Mutational analysis of a nanobody designed against a fungal ferroxidase

The target was a ferroxidase from Tremellomycetes, possibly a single domain of the protein. Its binding site comprised several strands, the adjoining loops and a short helical stretch.

Target sequence: MTTEEYERVSERDMDTLHENLEILCEDFGQGDWEVEYSSGVMNLTIPSHGTYVINKQPPNQQIWISSPVSGPSRFDYVGSEEEGRWVHHRRPEVKLGELLDSEMREILSSEGVDGKEWAGTGLR

Starting nanobody (VHH) sequence: QVQLQESGGGLVQAGGSLRLSCVASGRLDDNYAMVWFRQAPGKERKFVAAILGTIINYAESVKGRFTISRDNAKNTVHLQMNSLKPEDTAVYYCHSDHLLEDLEYWGKGTQVTVSS

Backbone model:
Amino acid sequence: MTTEEYERVSERDMDTLHENLEILCEDFGQGDWEVEYSSGVMNLTIPSHGTYVINKQPPNQQIWISSPVSGPSRFDYVGSEEEGRWVHHRRPEVKLGELLDSEMREILSSEGVDGKEWAGTGLR
Amino acid sequence: QVQLQESGGGLVQAGGSLRLSCVASGRLDDNYAMVWFRQAPGKERKFVAAILGTIINYAESVKGRFTISRDNAKNTVHLQMNSLKPEDTAVYYCHSDHLLEDLEYWGKGTQVTVSS
Repeated sequence: MTTEEYERVSERDMDTLHENLEILCEDFGQGDWEVEYSSGVMNLTIPSHGTYVINKQPPNQQIWISSPVSGPSRFDYVGSEEEGRWVHHRRPEVKLGELLDSEMREILSSEGVDGKEWAGTGLR
Repeated sequence: QVQLQESGGGLVQAGGSLRLSCVASGRLDDNYAMVWFRQAPGKERKFVAAILGTIINYAESVKGRFTISRDNAKNTVHLQMNSLKPEDTAVYYCHSDHLLEDLEYWGKGTQVTVSS
């Protein structure tokens, strides 16, 4: 994957993620959930569970996350620009979008909120 | 190449404390995420705590009871475990993952048993 292709897909998907996590915080948070995205670094603060850190990693063409649920992980973009997915670097059955969707809905359930009402991260 | 060795496990009564150590044979800089996992018999390995530079995360089940810390001068990561419960019984594994390189290391684990 070229540097230009990486920048397009990673920025598109980080922007999509940011937008949908803003919806998560606004519509389902307890007033003290926050998400910020600046300079390739995204922080989602959930006071009851901790902070997700989600970073672009251009040298390796990866997205890196630190999850208070599952710990740190790295993801490679696999497939075409239009149809590809972020796949866990060591566990190809794990996709970034599905992992985050699952973890956020689990957190919402623990807060007594039906996680199905949230449309998800928007990532494949 | 890094080798990880855990120590400090043992048998303790509920409400007690243990301090786990993970010593690395090679230099650990701030580009390594250092992680504690645990695995109870017949169950999947589960995340406990992680430290990467100033970023520290805990699993919800241990937050407020466990503290992860790092001493780069001694190539050591610690897990201070307070207010232990029987459900904390597991083999505890030290794990390192380098942010920029394809370098992952696991320790052999140390047994923690919490009796009621």

Residues were numbered sequentially along each chain, not by an antibody convention. The structures, and the binding outcomes judged from them, were computed rather than measured. Each mutant was compared with its parent, the best design up to that point.

1. Ala50Trp enlarged a CDR2 residue of the binder that rested against target Pro72. Per the model, the mutation probably impaired recognition of the target. The mutant could not be placed reliably, suggesting that an indole did not fit where a methyl group had sat. The starting design remained the parent.

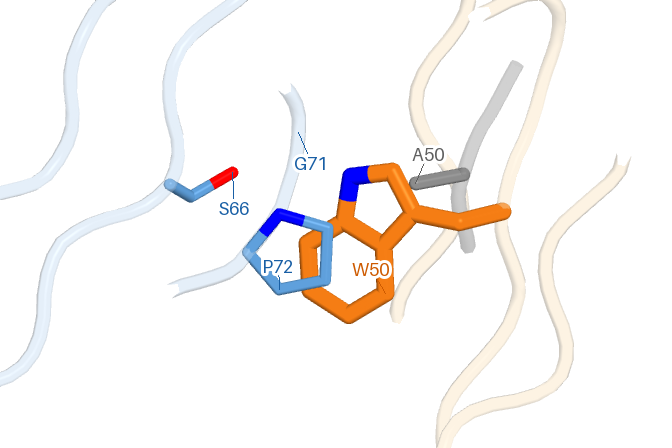
Ala50Trp is shown with target Ser66, Gly71 and Pro72, with the old side chain gray, the new one orange and target residues blue. Throughout, dashed lines are the polar contacts of just the one model drawn; a bond that most other predictions lack is treated as absent in the text.

2. Asn57Asp altered a CDR2 residue that hydrogen-bonded to the target's Thr51 backbone and Ser66 and lay against Pro68. The mutation was predicted to render the binder less potent at binding than the parent, and no dependable binding mode emerged. Aspartate has nearly the shape of asparagine, so the added charge or the lost hydrogen-bond donor was the likely cause.

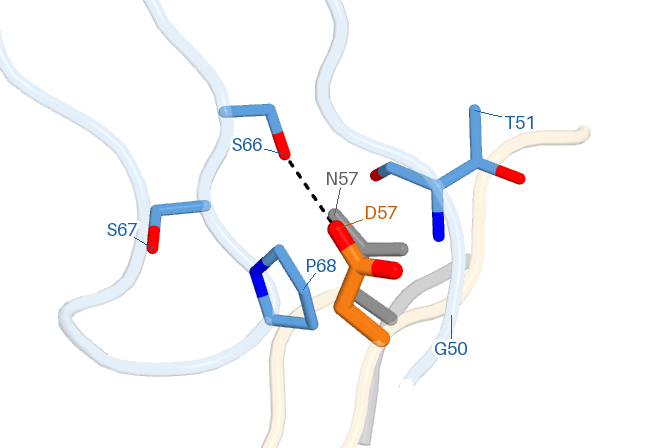
Asn57Asp is shown with target Thr51, Ser66 and Pro68.

3. His98Trp and Glu101Gln changed two CDR3 residues that grazed target Arg74, with Glu101 also brushing target Asn60. Modelled engagement of the target waned, and the mutant's placement was uncertain. Added bulk or the loss of a negative charge near the arginine may have contributed, but such slight contacts offered no firm explanation.

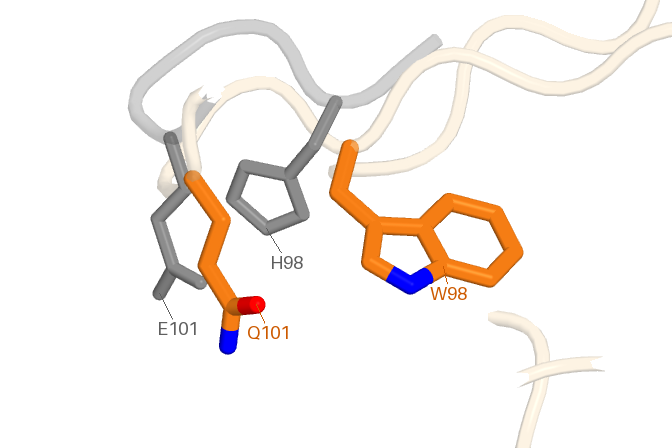
His98Trp and Glu101Gln are overlaid on the parent's pose, with no target residue near enough to be drawn.

4. Asn57Glu replaced the amide bonded to target Thr51 and Ser66, while Asp97Phe replaced a CDR3 carboxylate that formed salt bridges with target Arg74 and Arg90. Predicted binding strength seemed lower than for the parent. No well-defined complex resulted. Each mutation changed a group making polar contacts, so either could have been responsible.

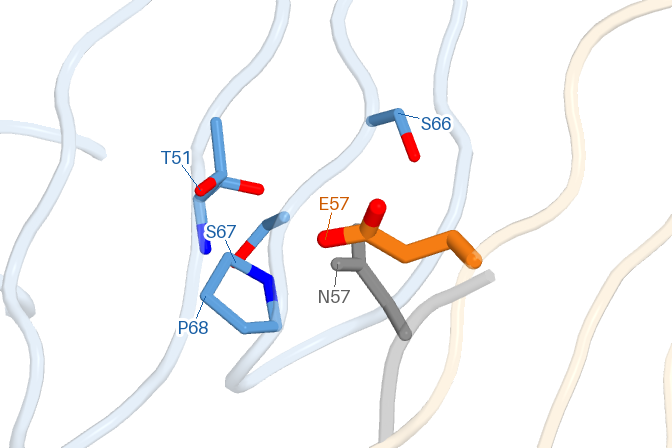
Asn57Glu is shown beside target Thr51, Ser66, Ser67 and Pro68.

5. Thr54Gly removed a CDR2 side chain that had no consistent contact with the target. Per the model, the mutation probably left recognition intact. Glycine made no lasting contact either, as would be expected for a position outside the interface. The mutation was not carried forward.

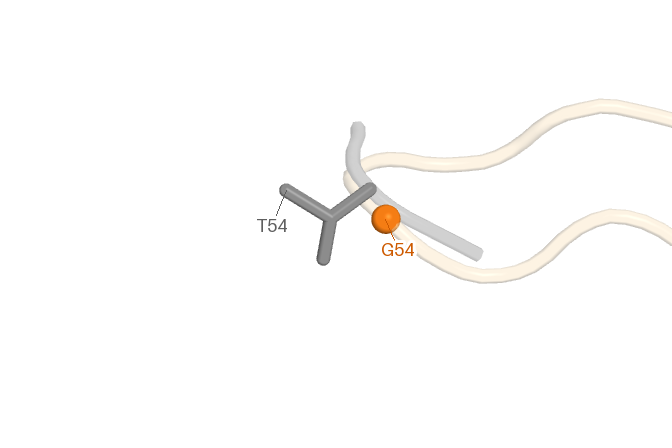
Thr54Gly is shown with no target residue close enough to appear.

6. Ile55Ala shortened a CDR2 side chain lying against target Val53, and Leu103Gly removed a CDR3 side chain that just reached target Arg90. Computed engagement weakened, and the binder found no reliable orientation. Lost hydrophobic contact and a more flexible CDR3 were both plausible causes.

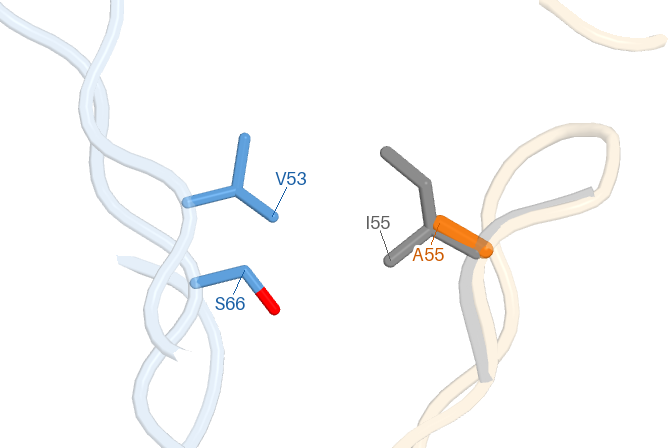
Ile55Ala is overlaid on the parent's pose near target Val53 and Ser66.

7. Asn57Lys changed the hydrogen-bonding partner of target Thr51 and Ser66, and Glu101Ile changed a residue in slight contact with target Asn60 and Arg74. The pair was predicted to make the binder far less potent at binding. The complex was too uncertain to assign contacts. A long, charged lysine probably could not reproduce the amide's bonds, although the isoleucine may also have contributed.

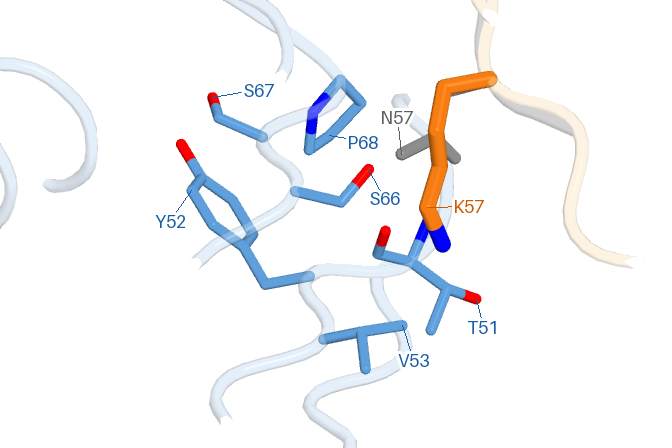
Asn57Lys is overlaid on the parent's pose among target Thr51, Val53, Ser66 and Pro68.

8. Asn57Phe put an aromatic ring in place of the amide that met target Thr51, Ser66 and Pro68. Modelled binding strength seemed lower than for the parent, with no trustworthy placement. Any packing the ring could offer apparently did not make up for its bulk and its inability to form the same hydrogen bonds.

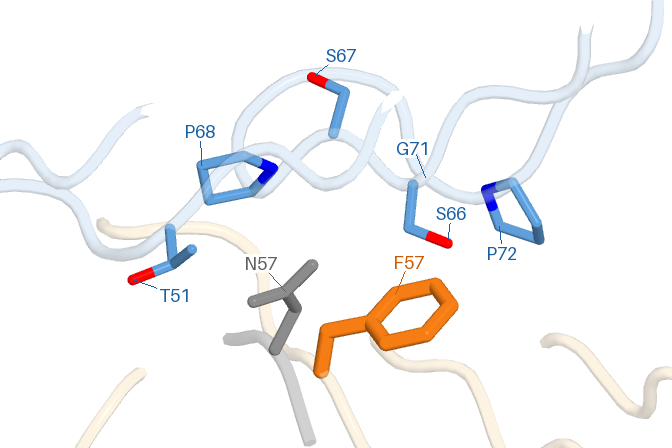
Asn57Phe is shown with target Thr51, Ser66, Pro68 and Pro72.

9. Ala33Ser added a hydroxyl to a CDR1 residue that lightly touched target Pro72. Per the model, recognition was probably unaffected. Serine kept the same marginal contact, presumably because it added little reach. The starting design was still the parent.

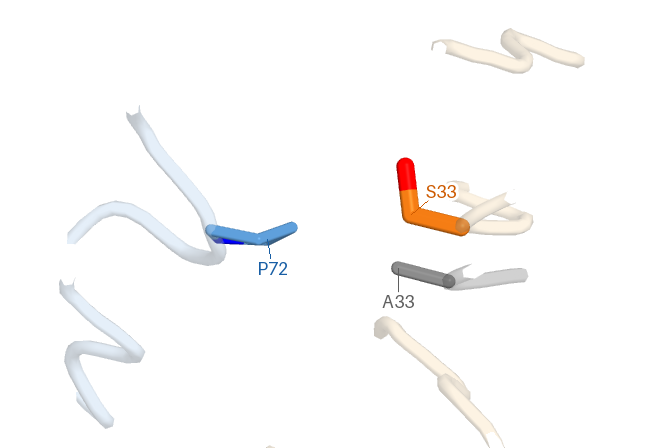
Ala33Ser is shown next to target Pro72.

10. Leu100Tyr and Glu101Arg altered neighbors in CDR3. The Leu100 backbone had hydrogen-bonded to target Asn60, and Glu101 had skimmed target Asn60 and Arg74. Predicted engagement intensified, and this mutant became the parent. Tyr100 lay loosely by target Asn55, Gln57 and Asn60, while the Arg101 backbone bonded to target Arg74. Elsewhere, binder Ala33 gained contact with target Trp64, and binder Lys63 bonded to the backbone of target Ser48 and His49. Binder Asn57 lost its bond to target Ser66, Glu60 its packing with target His49, and Asp97 its salt bridge to target Arg90. The benefit may have come from this broader resettling, and neither mutation could be credited alone.

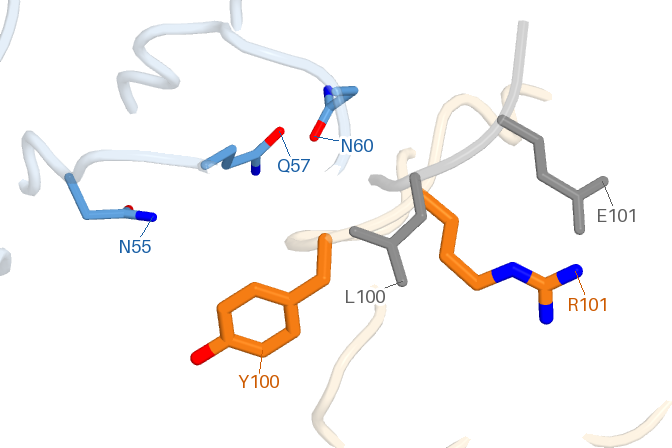
Leu100Tyr and Glu101Arg are shown with target Asn55, Gln57 and Asn60.

11. Ile55Arg replaced a side chain that now rested on target Thr51, and Asp97Glu lengthened the one paired with target Arg74. Per the model, the mutations probably impaired recognition severely, and they were not kept. No credible binding mode remained. A long cation may have suited the packing role of position 55 poorly, but this mutant did not separate the two changes.

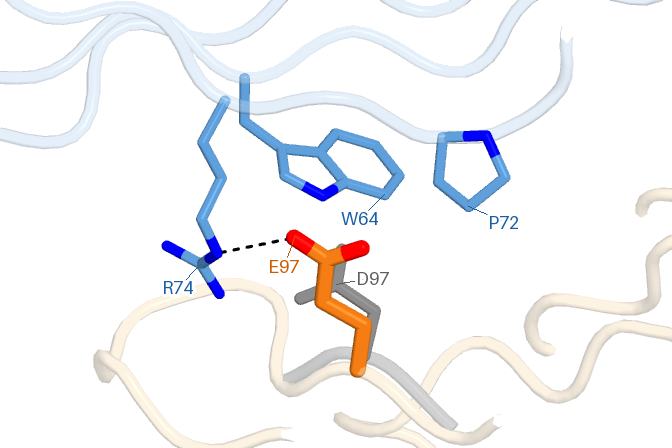
Asp97Glu is shown with target Trp64, Pro72 and Arg74.

12. Tyr100Thr shrank the CDR3 residue bordering target Asn55, Gln57 and Asn60. The mutation was expected to leave the binder less potent at binding than the parent. Threonine only grazed target Gln57 and Pro59, and binder Lys63 no longer packed against target His49. A larger side chain therefore seemed useful here, although the tyrosine's light contacts did not show why.

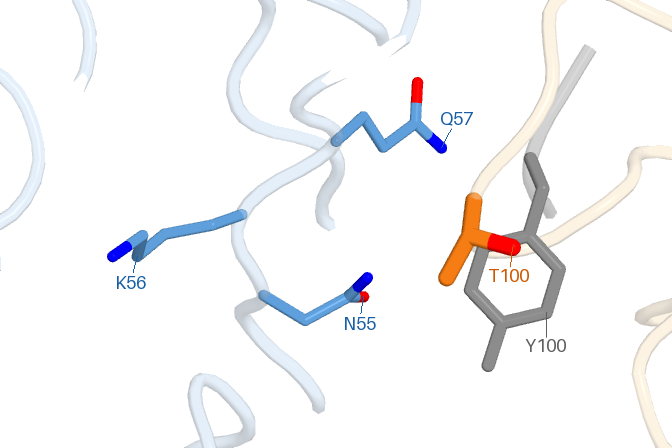
Tyr100Thr is shown with target Asn55, Lys56 and Gln57.

13. Ala33Ile enlarged the CDR1 residue touching target Trp64, and Asp97Glu extended the salt-bridge partner of target Arg74. Modelled engagement intensified greatly, and the mutant became the parent. Ile33 contacted both Trp64 and Pro72 of the target. Glu97 kept the salt bridge, hydrogen-bonded to target Trp64 and lay against Pro72. The larger side chains probably filled the space over this patch more completely, though their shares were not separable. Because Asp97Glu was also present in mutant 11, the loss there more likely reflected Ile55Arg.

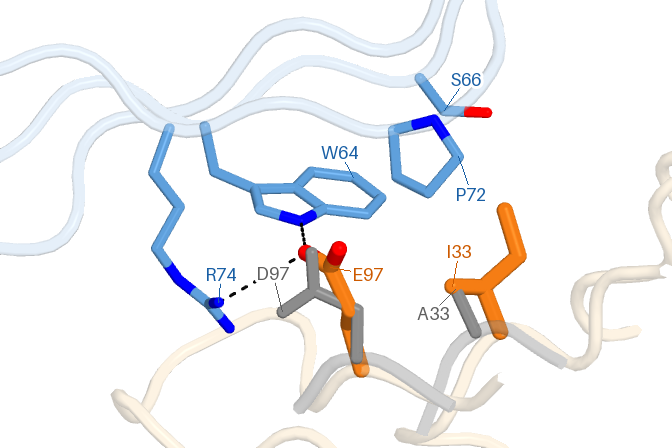
Ala33Ile and Asp97Glu are shown with target Trp64, Ser66, Pro72 and Arg74.

14. Leu99Pro changed a CDR3 residue that packed against target Trp64 and bonded through its backbone to target Gln57. Predicted binding strength seemed higher than for the parent, and the mutation was carried forward. Proline preserved both contacts, and binder Tyr100 settled onto target Val41 and Asn55, while binder Lys63 lost its packing with target His49. Proline restricts the backbone and may have held the loop in a shape suited to the site.

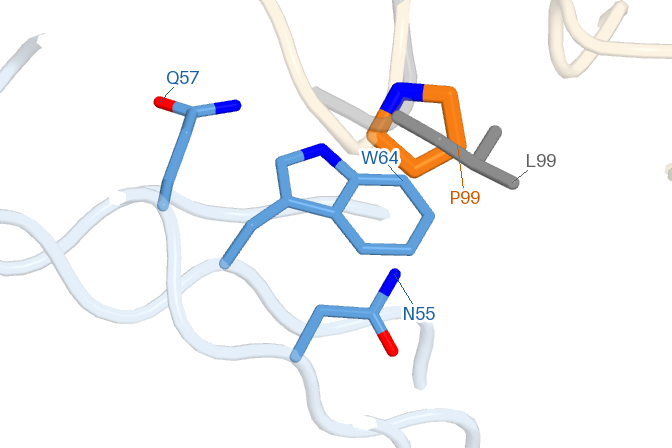
Leu99Pro is shown with target Asn55, Gln57 and Trp64.

15. Asn57Thr replaced the residue bonded to the target's Thr51 backbone and touching Pro68, while Glu104Tyr replaced a CDR3 salt-bridge partner of target Arg90. Per the model, recognition was probably much impaired. The binder shifted, leaving Thr57 only brushing target Ser66 and Ser67, and Tyr104 lying against Arg90. New contacts formed with target Pro72, His49 and Asn60, but binder Ile55 lost its packing with target Thr51, and binder Lys63 and Glu97 lost their bonds to target Ser48 and Trp64, respectively. Removing polar anchors in both loops plausibly allowed the shift.

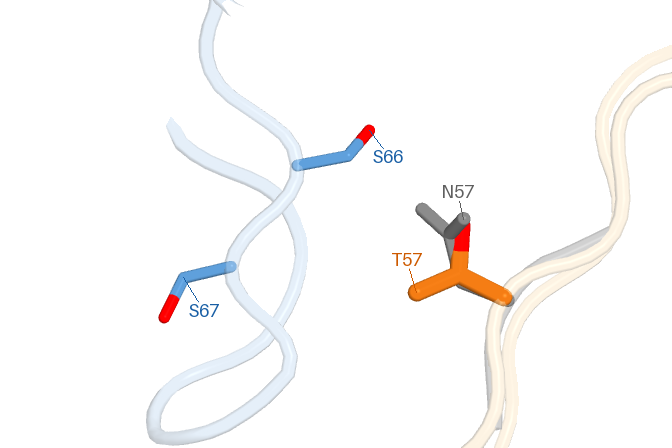
Asn57Thr is shown near target Ser66 and Ser67, with the parent overlaid on the mutant's pose.

16. Val35Met lengthened a CDR1 side chain resting on target Pro72, and Tyr58Met replaced a CDR2 residue at the fringe of target His49 and Pro68. The mutations were predicted to render the binder far less potent at binding, and its position became uncertain. Methionine may have crowded Pro72, or removal of the tyrosine may have unsettled CDR2.

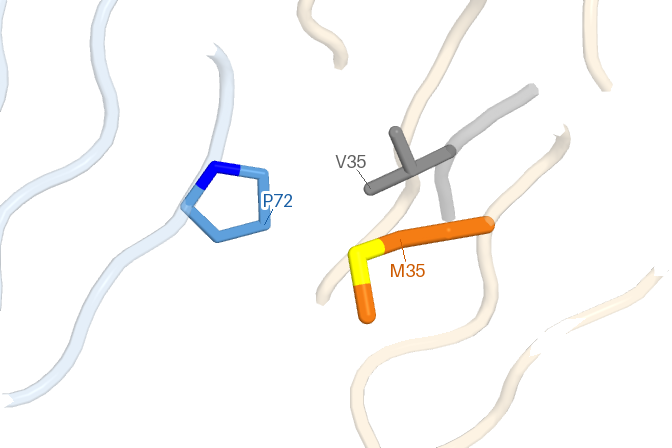
Val35Met is shown beside target Pro72.

17. Ile55Arg altered the residue packed against target Thr51, and Asp102Asn neutralized a CDR3 residue touching target Asn60. Computed engagement waned sharply, and the parent was retained. No reliable complex was obtained. The resemblance to mutant 11 again pointed to the arginine, although it was never tested alone.

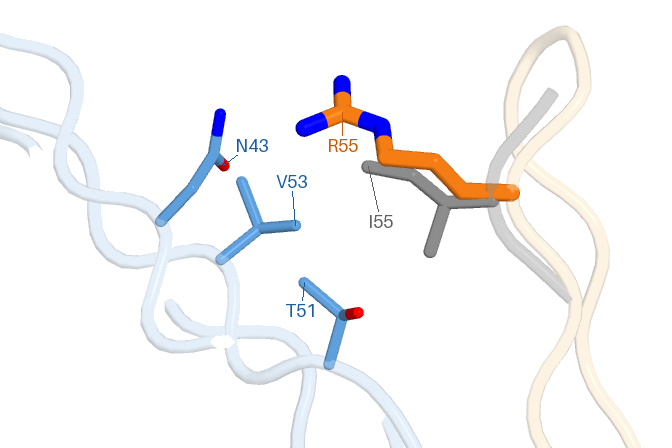
Ile55Arg is overlaid on the parent's pose near target Asn43, Thr51 and Val53.

The best design overall was mutant 14, which carried Ala33Ile, Asp97Glu, Leu99Pro, Leu100Tyr and Glu101Arg. It was predicted to bind far better than the starting design, and its interface was modelled with confidence.

Final sequence: QVQLQESGGGLVQAGGSLRLSCVASGRLDDNYIMVWFRQAPGKERKFVAAILGTIINYAESVKGRFTISRDNAKNTVHLQMNSLKPEDTAVYYCHSEHPYRDLEYWGKGTQVTVSS

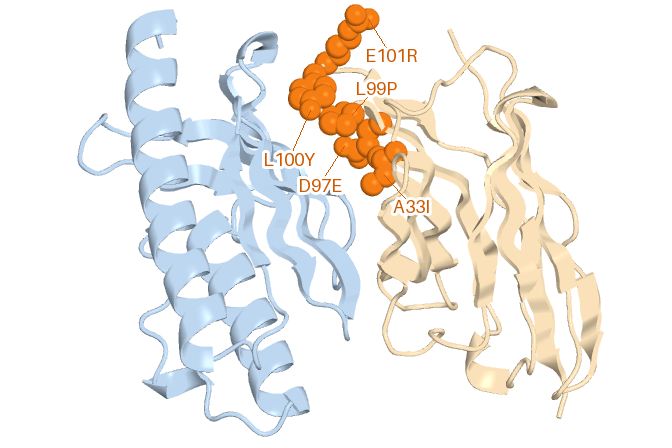
The whole final complex is shown with the target pale blue, the binder pale orange and the side chains that differ from the start as orange spheres.

The predictions favored close, moderately sized nonpolar packing over target Trp64 and Pro72, supplied by binder Ile33, Val35, Phe37 and Pro99, with binder Phe47 covering the loop around target Pro68. They also favored acidic partners for the target's arginines: glutamate at binder position 97 reached both Arg74 and Trp64, and glutamate at 104 paired with Arg90. Between these positions, the preferred CDR3 had proline at 99, tyrosine at 100 against target Val41 and Asn55, and backbone hydrogen bonds to target Gln57 and Arg74. Binder Arg101 bonded through its backbone, so a need for its charge was not established.

At target Thr51, the predictions favored isoleucine at binder position 55 for packing and asparagine at 57 for its hydrogen bond; every mutant that replaced either fared worse. They argued most directly against tryptophan at binder position 50, aspartate or phenylalanine at 57, and threonine at 100. Arginine at 55, methionine at 35 and aromatic replacements for the acids at 97 and 104 also appeared best avoided, although that evidence came only from paired mutations.